The target was HisH, a subunit of bacterial imidazole glycerol phosphate synthase: MITIVDYGTSNLGSMQNMLKKIGASSRLASTSGELRDADKIILPGVGSFDAGMKRLNESGMVPILTEKALVQKVPVLGVCLGMQLMTRGSEEGTLNGLGWLNAVAKRFDQRDDPDLKVPHMGWNEVFVRKDDVFASALPTSARFYFAHSYHVVCDSQDDVLLEARYGKAAITASIAAGNVIAAQFHPEKSHKFGMWFLKRFVERR

The starting binder was a nanobody of 115 residues: QLQLVESGGGLVQAGGSMRLSCAASRNINAFLIGWHRQAPGKQRELVAKILVDKAEYADSVKGRFTISRDNTKNTVYLQMNSLKVEDTAVYYCAAYNYIEKKTYWGQGTQVTVSS

Co-folded model of the target and the binder:
Amino acid sequence: MITIVDYGTSNLGSMQNMLKKIGASSRLASTSGELRDADKIILPGVGSFDAGMKRLNESGMVPILTEKALVQKVPVLGVCLGMQLMTRGSEEGTLNGLGWLNAVAKRFDQRDDPDLKVPHMGWNEVFVRKDDVFASALPTSARFYFAHSYHVVCDSQDDVLLEARYGKAAITASIAAGNVIAAQFHPEKSHKFGMWFLKRFVERR
Amino acid sequence: QLQLVESGGGLVQAGGSMRLSCAASRNINAFLIGWHRQAPGKQRELVAKILVDKAEYADSVKGRFTISRDNTKNTVYLQMNSLKVEDTAVYYCAAYNYIEKKTYWGQGTQVTVSS
């Protein structure tokens, strides 16, 4: 059973539909009580960093989510905004993030690439950055749908699972740090490659 | 890397109050933060710890000490009330990172409680 955190974000149906398509059951949780028995968690999200953090903080779920992620070490997947909320903070906002990842979200640096389009929007290919069993069967020329104006920079490259090229730079597409997995892209919008990624998460113990 | 700097220690009369501060060099929201103390000739002991908003205390300080945090300043506090002579010790701030499995320590601040 996959538990999807509902803190007032937009439509979660696409995520649930794709999970169903790959044979996984899911439920939504919007309170700490509903998270008590969760053993595999997805933190989704779209929108601004501060709006997401404010909603998550007001939900009362941050303490139990932190216990699940860091003490109990249940598998957790952050998606798009959810990935950025897992960091220490973002240049998009002023609120502190969850701090589960040793990373920060930063603006794209257009000074070295003044023609770079922001946001990074559309399909882009990803490349394996480290030898991790999660990515061991990454399909040839795997590509995912991106839609973001800020990108996550990890303190250690050892946390970076997948990279994408955007402009002159490599950017973090996915992170794997122990039980915490994150994707800047939207698996729920990435067709067969998104299903592959979600299936890898569903199969993770 | 994380640096921790304690402040607020000094001399106080028994029955008095004192607040210790621990300033962190970066975001510590997901760290397990603790205050420890070491009295002369004794082993270092945990006084209080906090993860997010869940605090726990040693029996010897329950009801007298309060650990709290200000995440906007990356600072953790120890409010010490009804101080006793046996509270005299060097107080250390510690932060444990669950991902790195590493504990960071401050240099300590002396608290002396006189009768």

The site combined a target helix, bearing Pro63, Thr66, Leu70 and Val71, with loops that included Arg88 and the stretch from Asn96 to Asn102. The nanobody's CDR1 lay against these loops, while CDR2 and CDR3 met the helix. Residues are numbered sequentially along each chain, not by an antibody scheme. All structures and binding effects described here were computed, and none is an experimental finding.

## Design 1: Asn97Thr

The CDR3 swap Asn97Thr was predicted to weaken binding. Asn97 had only grazed the target's Asn102, and the threonine variant could not be placed reliably on the target. So faint a contact did not explain the loss, and the starting design was kept.

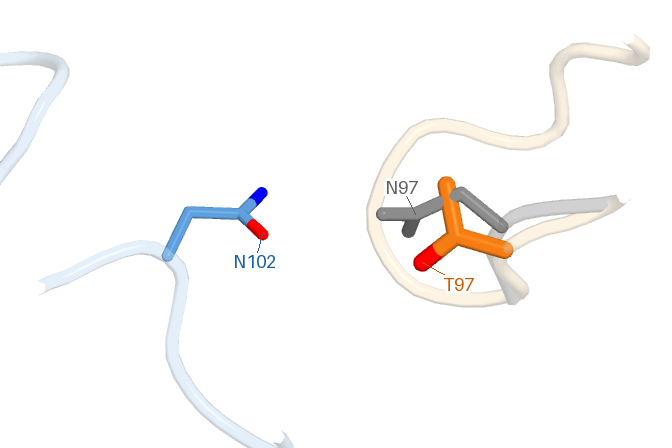
Asn97Thr overlaid on the earlier pose, with the old side chain gray, the new one orange and target Asn102 blue. In every panel, a dashed line is a polar contact in that particular model; the text follows the consensus of the predictions, so the two can differ.

## Design 2: Asp53Trp

For Asp53Trp, in CDR2, the predicted effect was negative. Asp53 had rested against Pro63 of the target helix, whereas tryptophan left the binding mode uncertain. Aromatic rings often stack well on proline, but this one may have been too bulky.

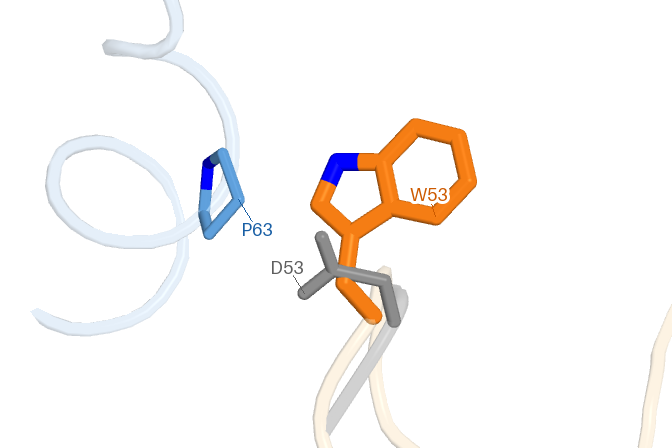
Asp53Trp overlaid on the earlier pose beside target Pro63.

## Design 3: Asn27Asp

With Asn27Asp in CDR1, the nanobody was predicted to bind more weakly. Asn27 had hydrogen bonded to the backbone of target Arg88 and lain against Asn96; the variant had no dependable pose. Aspartate keeps the shape but replaces a hydrogen bond donor with a charge, probably a poor match for that backbone.

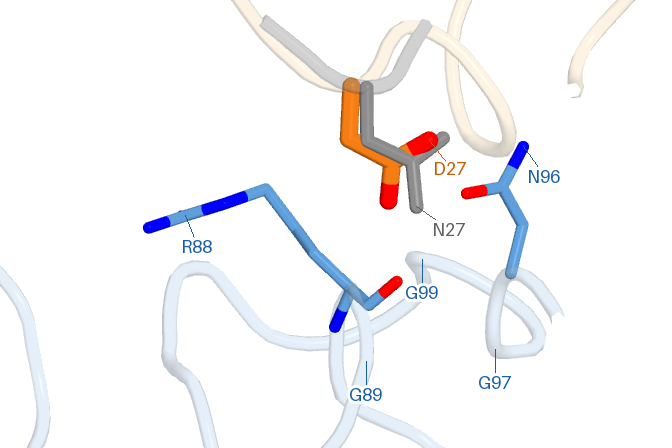
Asn27Asp overlaid on the earlier pose near target Arg88, Asn96 and Gly97.

## Design 4: Ala30Gly

Ala30Gly, also in CDR1, was predicted to boost binding greatly. Alanine had sat against target Gly99, whereas glycine formed a backbone-to-backbone hydrogen bond with target Leu98. Elsewhere, binder Leu51 now met target Thr66, binder Asn97 hydrogen bonded to target Asn102, and binder Ile99 reached target Ala177 on a strand. Removing a methyl group apparently let the nanobody settle closer. This became the best design so far.

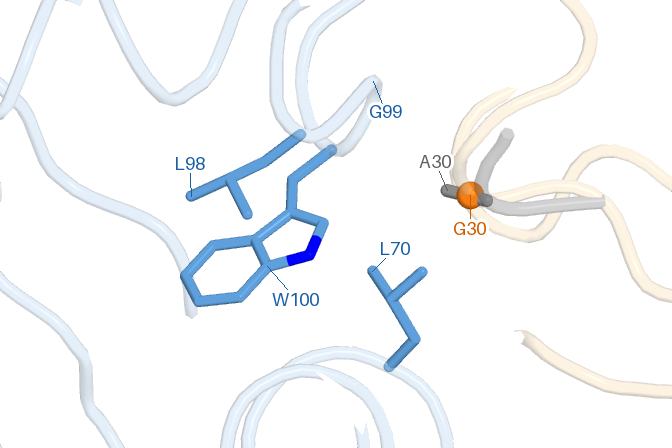
Ala30Gly with target Leu70, Leu98, Gly99 and Trp100.

## Design 5: Ile99Phe

Ile99Phe, in CDR3, left predicted binding about the same. Isoleucine had contacted target Ala177, and the larger ring also reached Leu70, Trp100 and Val180. The wider hydrophobic contact brought no evident advantage, so isoleucine stayed.

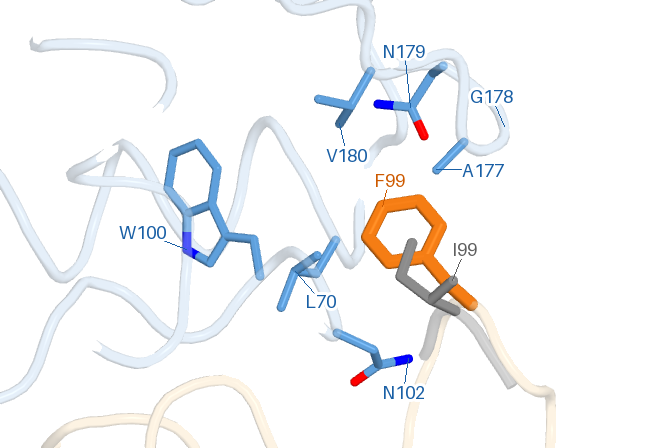
Ile99Phe with target Leu70, Trp100, Ala177 and Val180.

## Design 6: Asn27Tyr

Asn27Tyr was predicted to diminish binding sharply. Asparagine had fitted against target Arg88 and Asn96 while bonding to the Arg88 backbone. No convincing complex emerged with tyrosine, whose ring was probably too large to fit where the short amide had.

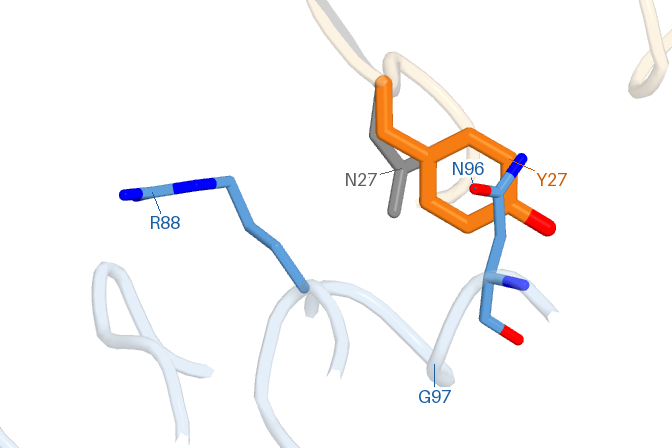
Asn27Tyr overlaid on the earlier pose near target Arg88, Asn96 and Gly97.

## Design 7: Val52Asn

The predicted effect of Val52Asn, in CDR2, was strongly negative. Valine had nestled against Pro63 and Thr66 of the target helix, and without it the nanobody's placement became uncertain. A polar amide is costly to bury and likely suited this patch less well than valine's methyl groups.

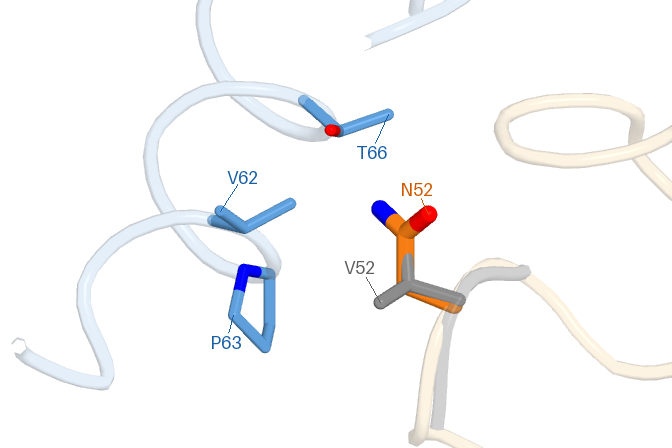
Val52Asn overlaid on the earlier pose beside target Val62, Pro63 and Thr66.

## Design 8: Glu56Asp

Glu56Asp, in CDR2, was predicted to leave binding essentially unchanged. Neither residue made a lasting contact with the target, so shortening the side chain while keeping its charge presumably mattered little. The swap was not carried forward.

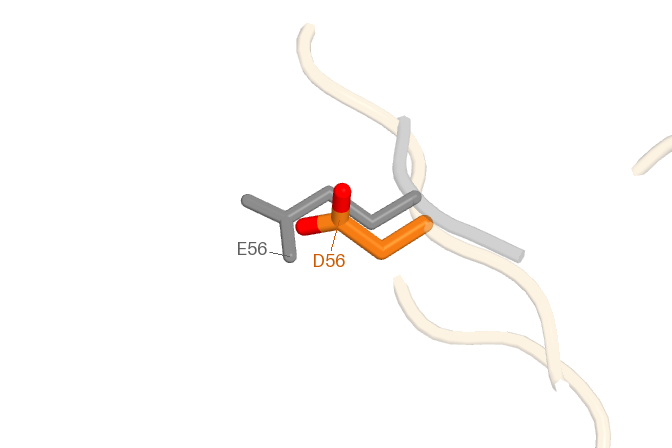
Glu56Asp, with no target residue close enough to be drawn.

## Design 9: Phe31Leu

The design carrying Phe31Leu in CDR1 was predicted to bind more weakly. Neither side chain consistently touched the target, but binder Ile99 traded its contact with target Ala177 for one with Trp100. This suggested an indirect effect, with the aromatic ring perhaps supporting the binder's own loops.

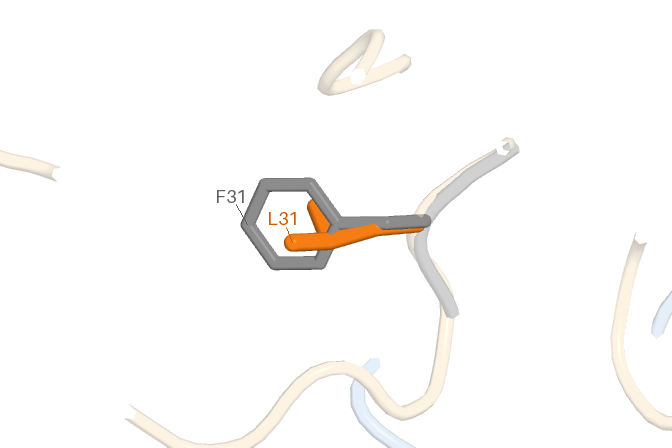
Phe31Leu, with no target residue near enough to appear.

## Design 10: Leu51Gln

Leu51Gln, in CDR2, was predicted to weaken binding greatly. Leucine had leaned on target Thr66, and the glutamine variant found no well-defined position. The polar side chain may have been unable to replace a snug nonpolar contact with the helix.

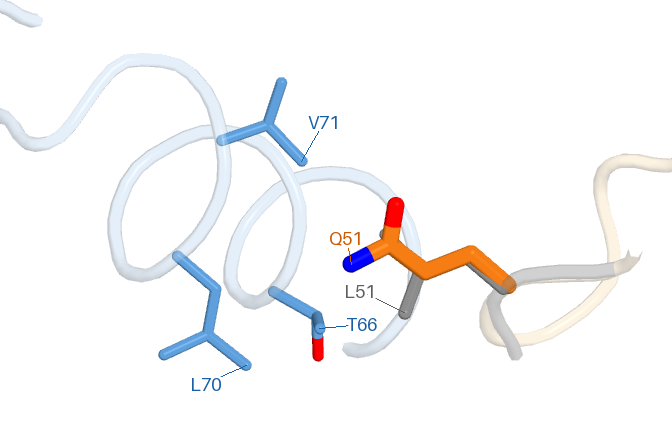
Leu51Gln overlaid on the earlier pose beside target Thr66, Leu70 and Val71.

## Design 11: Leu51Ile

With Leu51Ile, the nanobody was predicted to bind far more weakly. Leucine's contact with target Thr66 gave way to an unreliable pose. Isoleucine matches leucine in size and is also hydrophobic, but it branches nearer the backbone, so shape evidently mattered here.

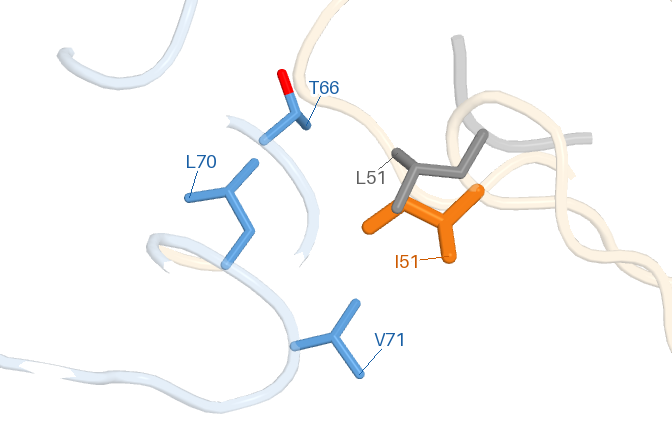
Leu51Ile with target Thr66, Leu70 and Val71.

## Design 12: Asn97Thr

Asn97Thr, now made alongside Gly30, had a strongly negative predicted effect. In this background Asn97 had hydrogen bonded to target Asn102, and threonine again gave no trustworthy complex. Its shorter, branched side chain probably could not keep that bond, which may explain why the penalty was larger than in Design 1.

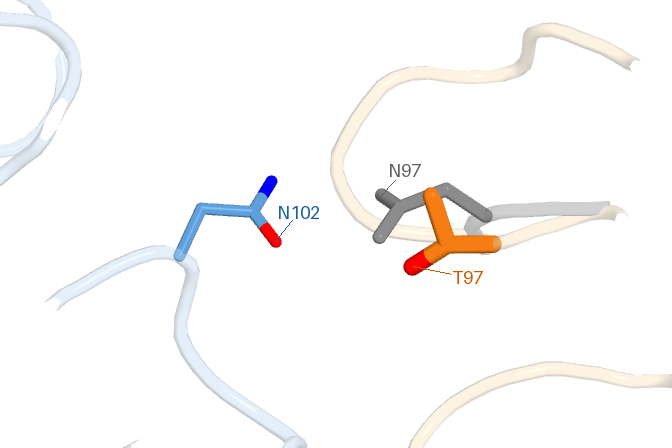
Asn97Thr overlaid on the earlier pose beside target Asn102.

## Design 13: Glu100Asn

The CDR3 swap Glu100Asn was predicted to strengthen binding. Both residues only brushed target Asn102, and the backbone hydrogen bond between binder Gly30 and target Leu98 disappeared. The contacts therefore did not explain the gain, although removing a negative charge may have helped. With Gly30 and Asn100, this became the best design so far.

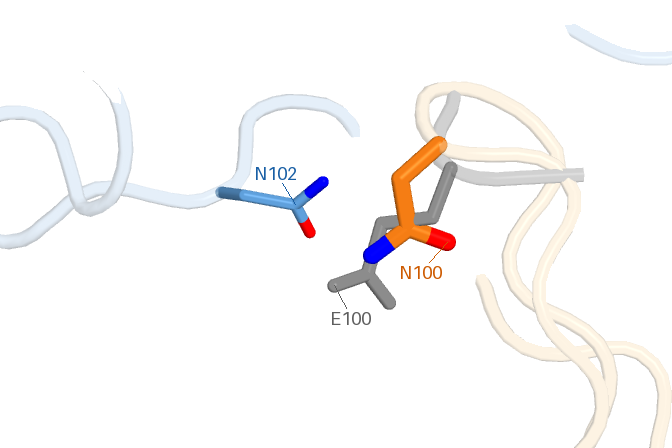
Glu100Asn with target Asn102.

## Design 14: Gly30Ala

Gly30Ala was predicted to diminish binding greatly. Glycine had been in light contact with target Leu70, Leu98 and Gly99, and restoring alanine left the pose in doubt. Because the bond to Leu98 was already absent, glycine's advantage more likely lay in its small size or backbone freedom.

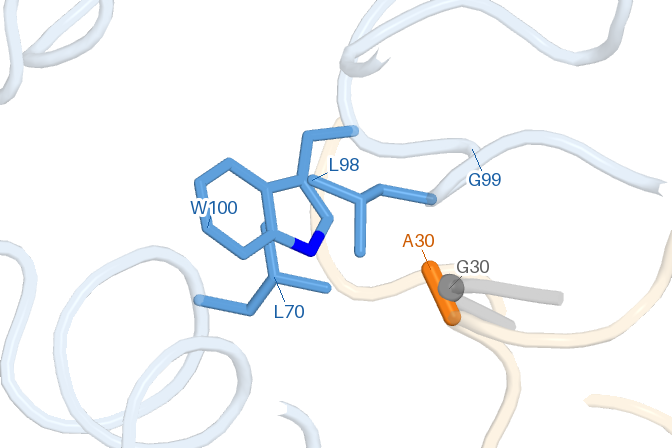
Gly30Ala with target Leu70, Leu98, Gly99 and Trp100.

## Design 15: Asn27Tyr

Asn27Tyr, this time in the presence of Asn100, was predicted to weaken binding severely. Asparagine had still bonded to the target's Arg88 backbone and pressed against Arg88 and Asn96. The tyrosine variant again could not be placed with confidence, consistent with a local problem of fit.

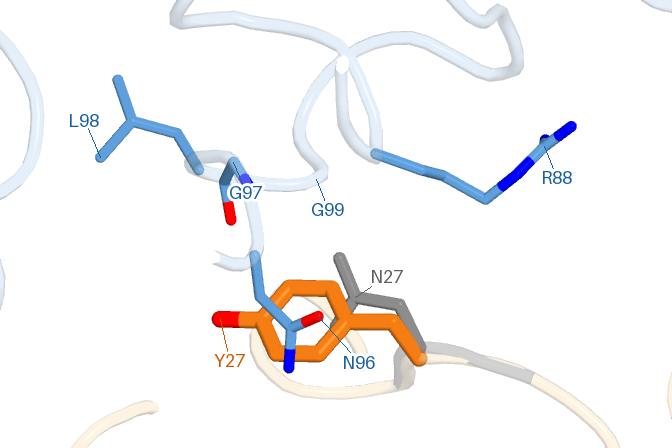
Asn27Tyr overlaid on the earlier pose near target Arg88 and Asn96 through Gly99.

## Design 16: Leu51His

For Leu51His, the predicted effect was strongly negative. The variant had no settled binding mode, whereas leucine had rested on target Thr66. Together with glutamine and isoleucine, the flat, polar histidine ring suggested that this spot favored leucine's particular nonpolar shape.

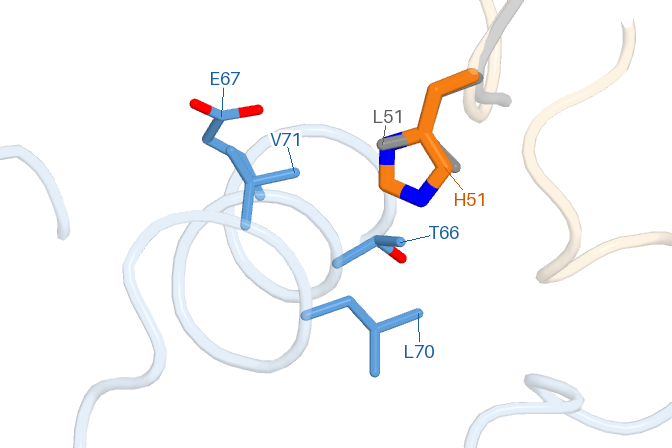
Leu51His overlaid on the earlier pose beside target Thr66, Glu67, Leu70 and Val71.

## Design 17: Asn27His

The Asn27His design was predicted to bind much more weakly. Asparagine's fit against target Arg88 and Asn96, with its backbone hydrogen bond, gave way to an uncertain pose. Histidine can donate such bonds and aspartate has the same size as asparagine, yet neither served, so the position seemed to need both properties together.

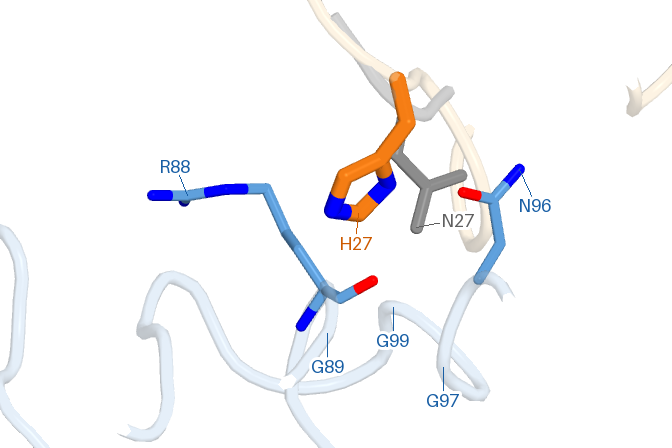
Asn27His overlaid on the earlier pose near target Arg88, Asn96 and Gly97.

## Design 18: Phe31Tyr

Phe31Tyr was predicted to boost binding greatly. Phenylalanine had made no persistent target contact, whereas tyrosine just reached target Asn102, and binder Asn27 gained a hydrogen bond to the backbone of target Gly97. The retained ring may have supported the loops while the added hydroxyl adjusted their seating, though the faint direct contact hardly explained so large a gain. The swap was kept.

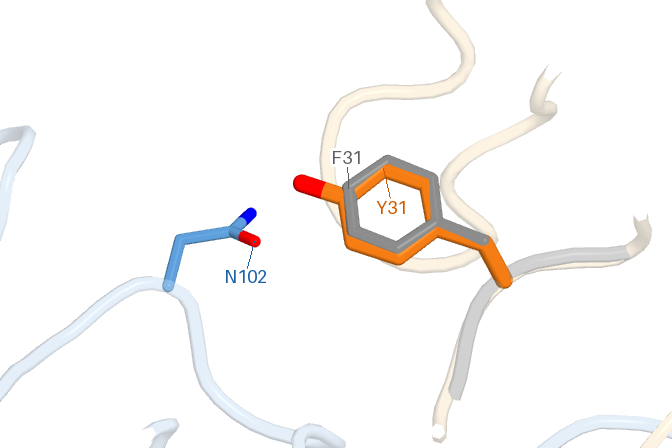
Phe31Tyr with target Asn102.

## What the target favored

The best design overall was Design 18, carrying Ala30Gly + Phe31Tyr + Glu100Asn: QLQLVESGGGLVQAGGSMRLSCAASRNINGYLIGWHRQAPGKQRELVAKILVDKAEYADSVKGRFTISRDNTKNTVYLQMNSLKVEDTAVYYCAAYNYINKKTYWGQGTQVTVSS

It was predicted to bind far more tightly than the start, with a confidently modelled interface.

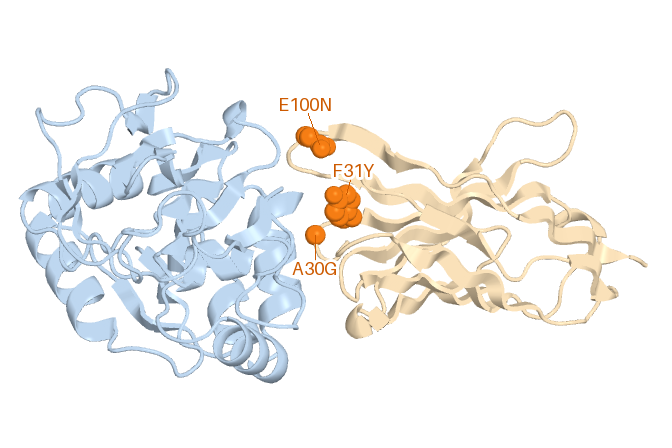
The whole final complex, with the target pale blue, the binder pale orange and the side chains changed by Ala30Gly + Phe31Tyr + Glu100Asn as orange spheres.

Against the target's loops, the predictions favored a close approach and hydrogen bonds. In the final complex, binder Asn27 bonded to the backbones of target Arg88 and Gly97, binder Asn29 to that of Gly97, and binder Gly30 once more to that of Leu98. Binder Asn97 bonded to target Asn102. Framework residues Asn71 and Asn74 bonded to target Asn96, and binder Arg26 formed a salt bridge with target Asp155 despite lying against the like-charged Arg88. Positions 26, 29, 71 and 74 were never varied, so their importance remained untested.

Against the helix and strand, the predictions favored well-fitted, mostly nonpolar contacts. Binder Leu51, Val52 and Asp53 covered target Pro63 and Thr66, binder Tyr98 covered target Leu70 and Val71, and binder Ile99 met target Ala177, where phenylalanine did about as well.

The binder preferred by the predictions thus had short amides at 27 and 97, glycine at 30, tyrosine at 31, leucine at 51, a small hydrophobic side chain at 52, and asparagine rather than glutamate at 100. The features to avoid were negative charge or rings at 27, even a methyl group at 30, loss of the aromatic ring at 31, altered branching at 51 or 97, polar side chains at 51 or 52, and the bulk of tryptophan at 53.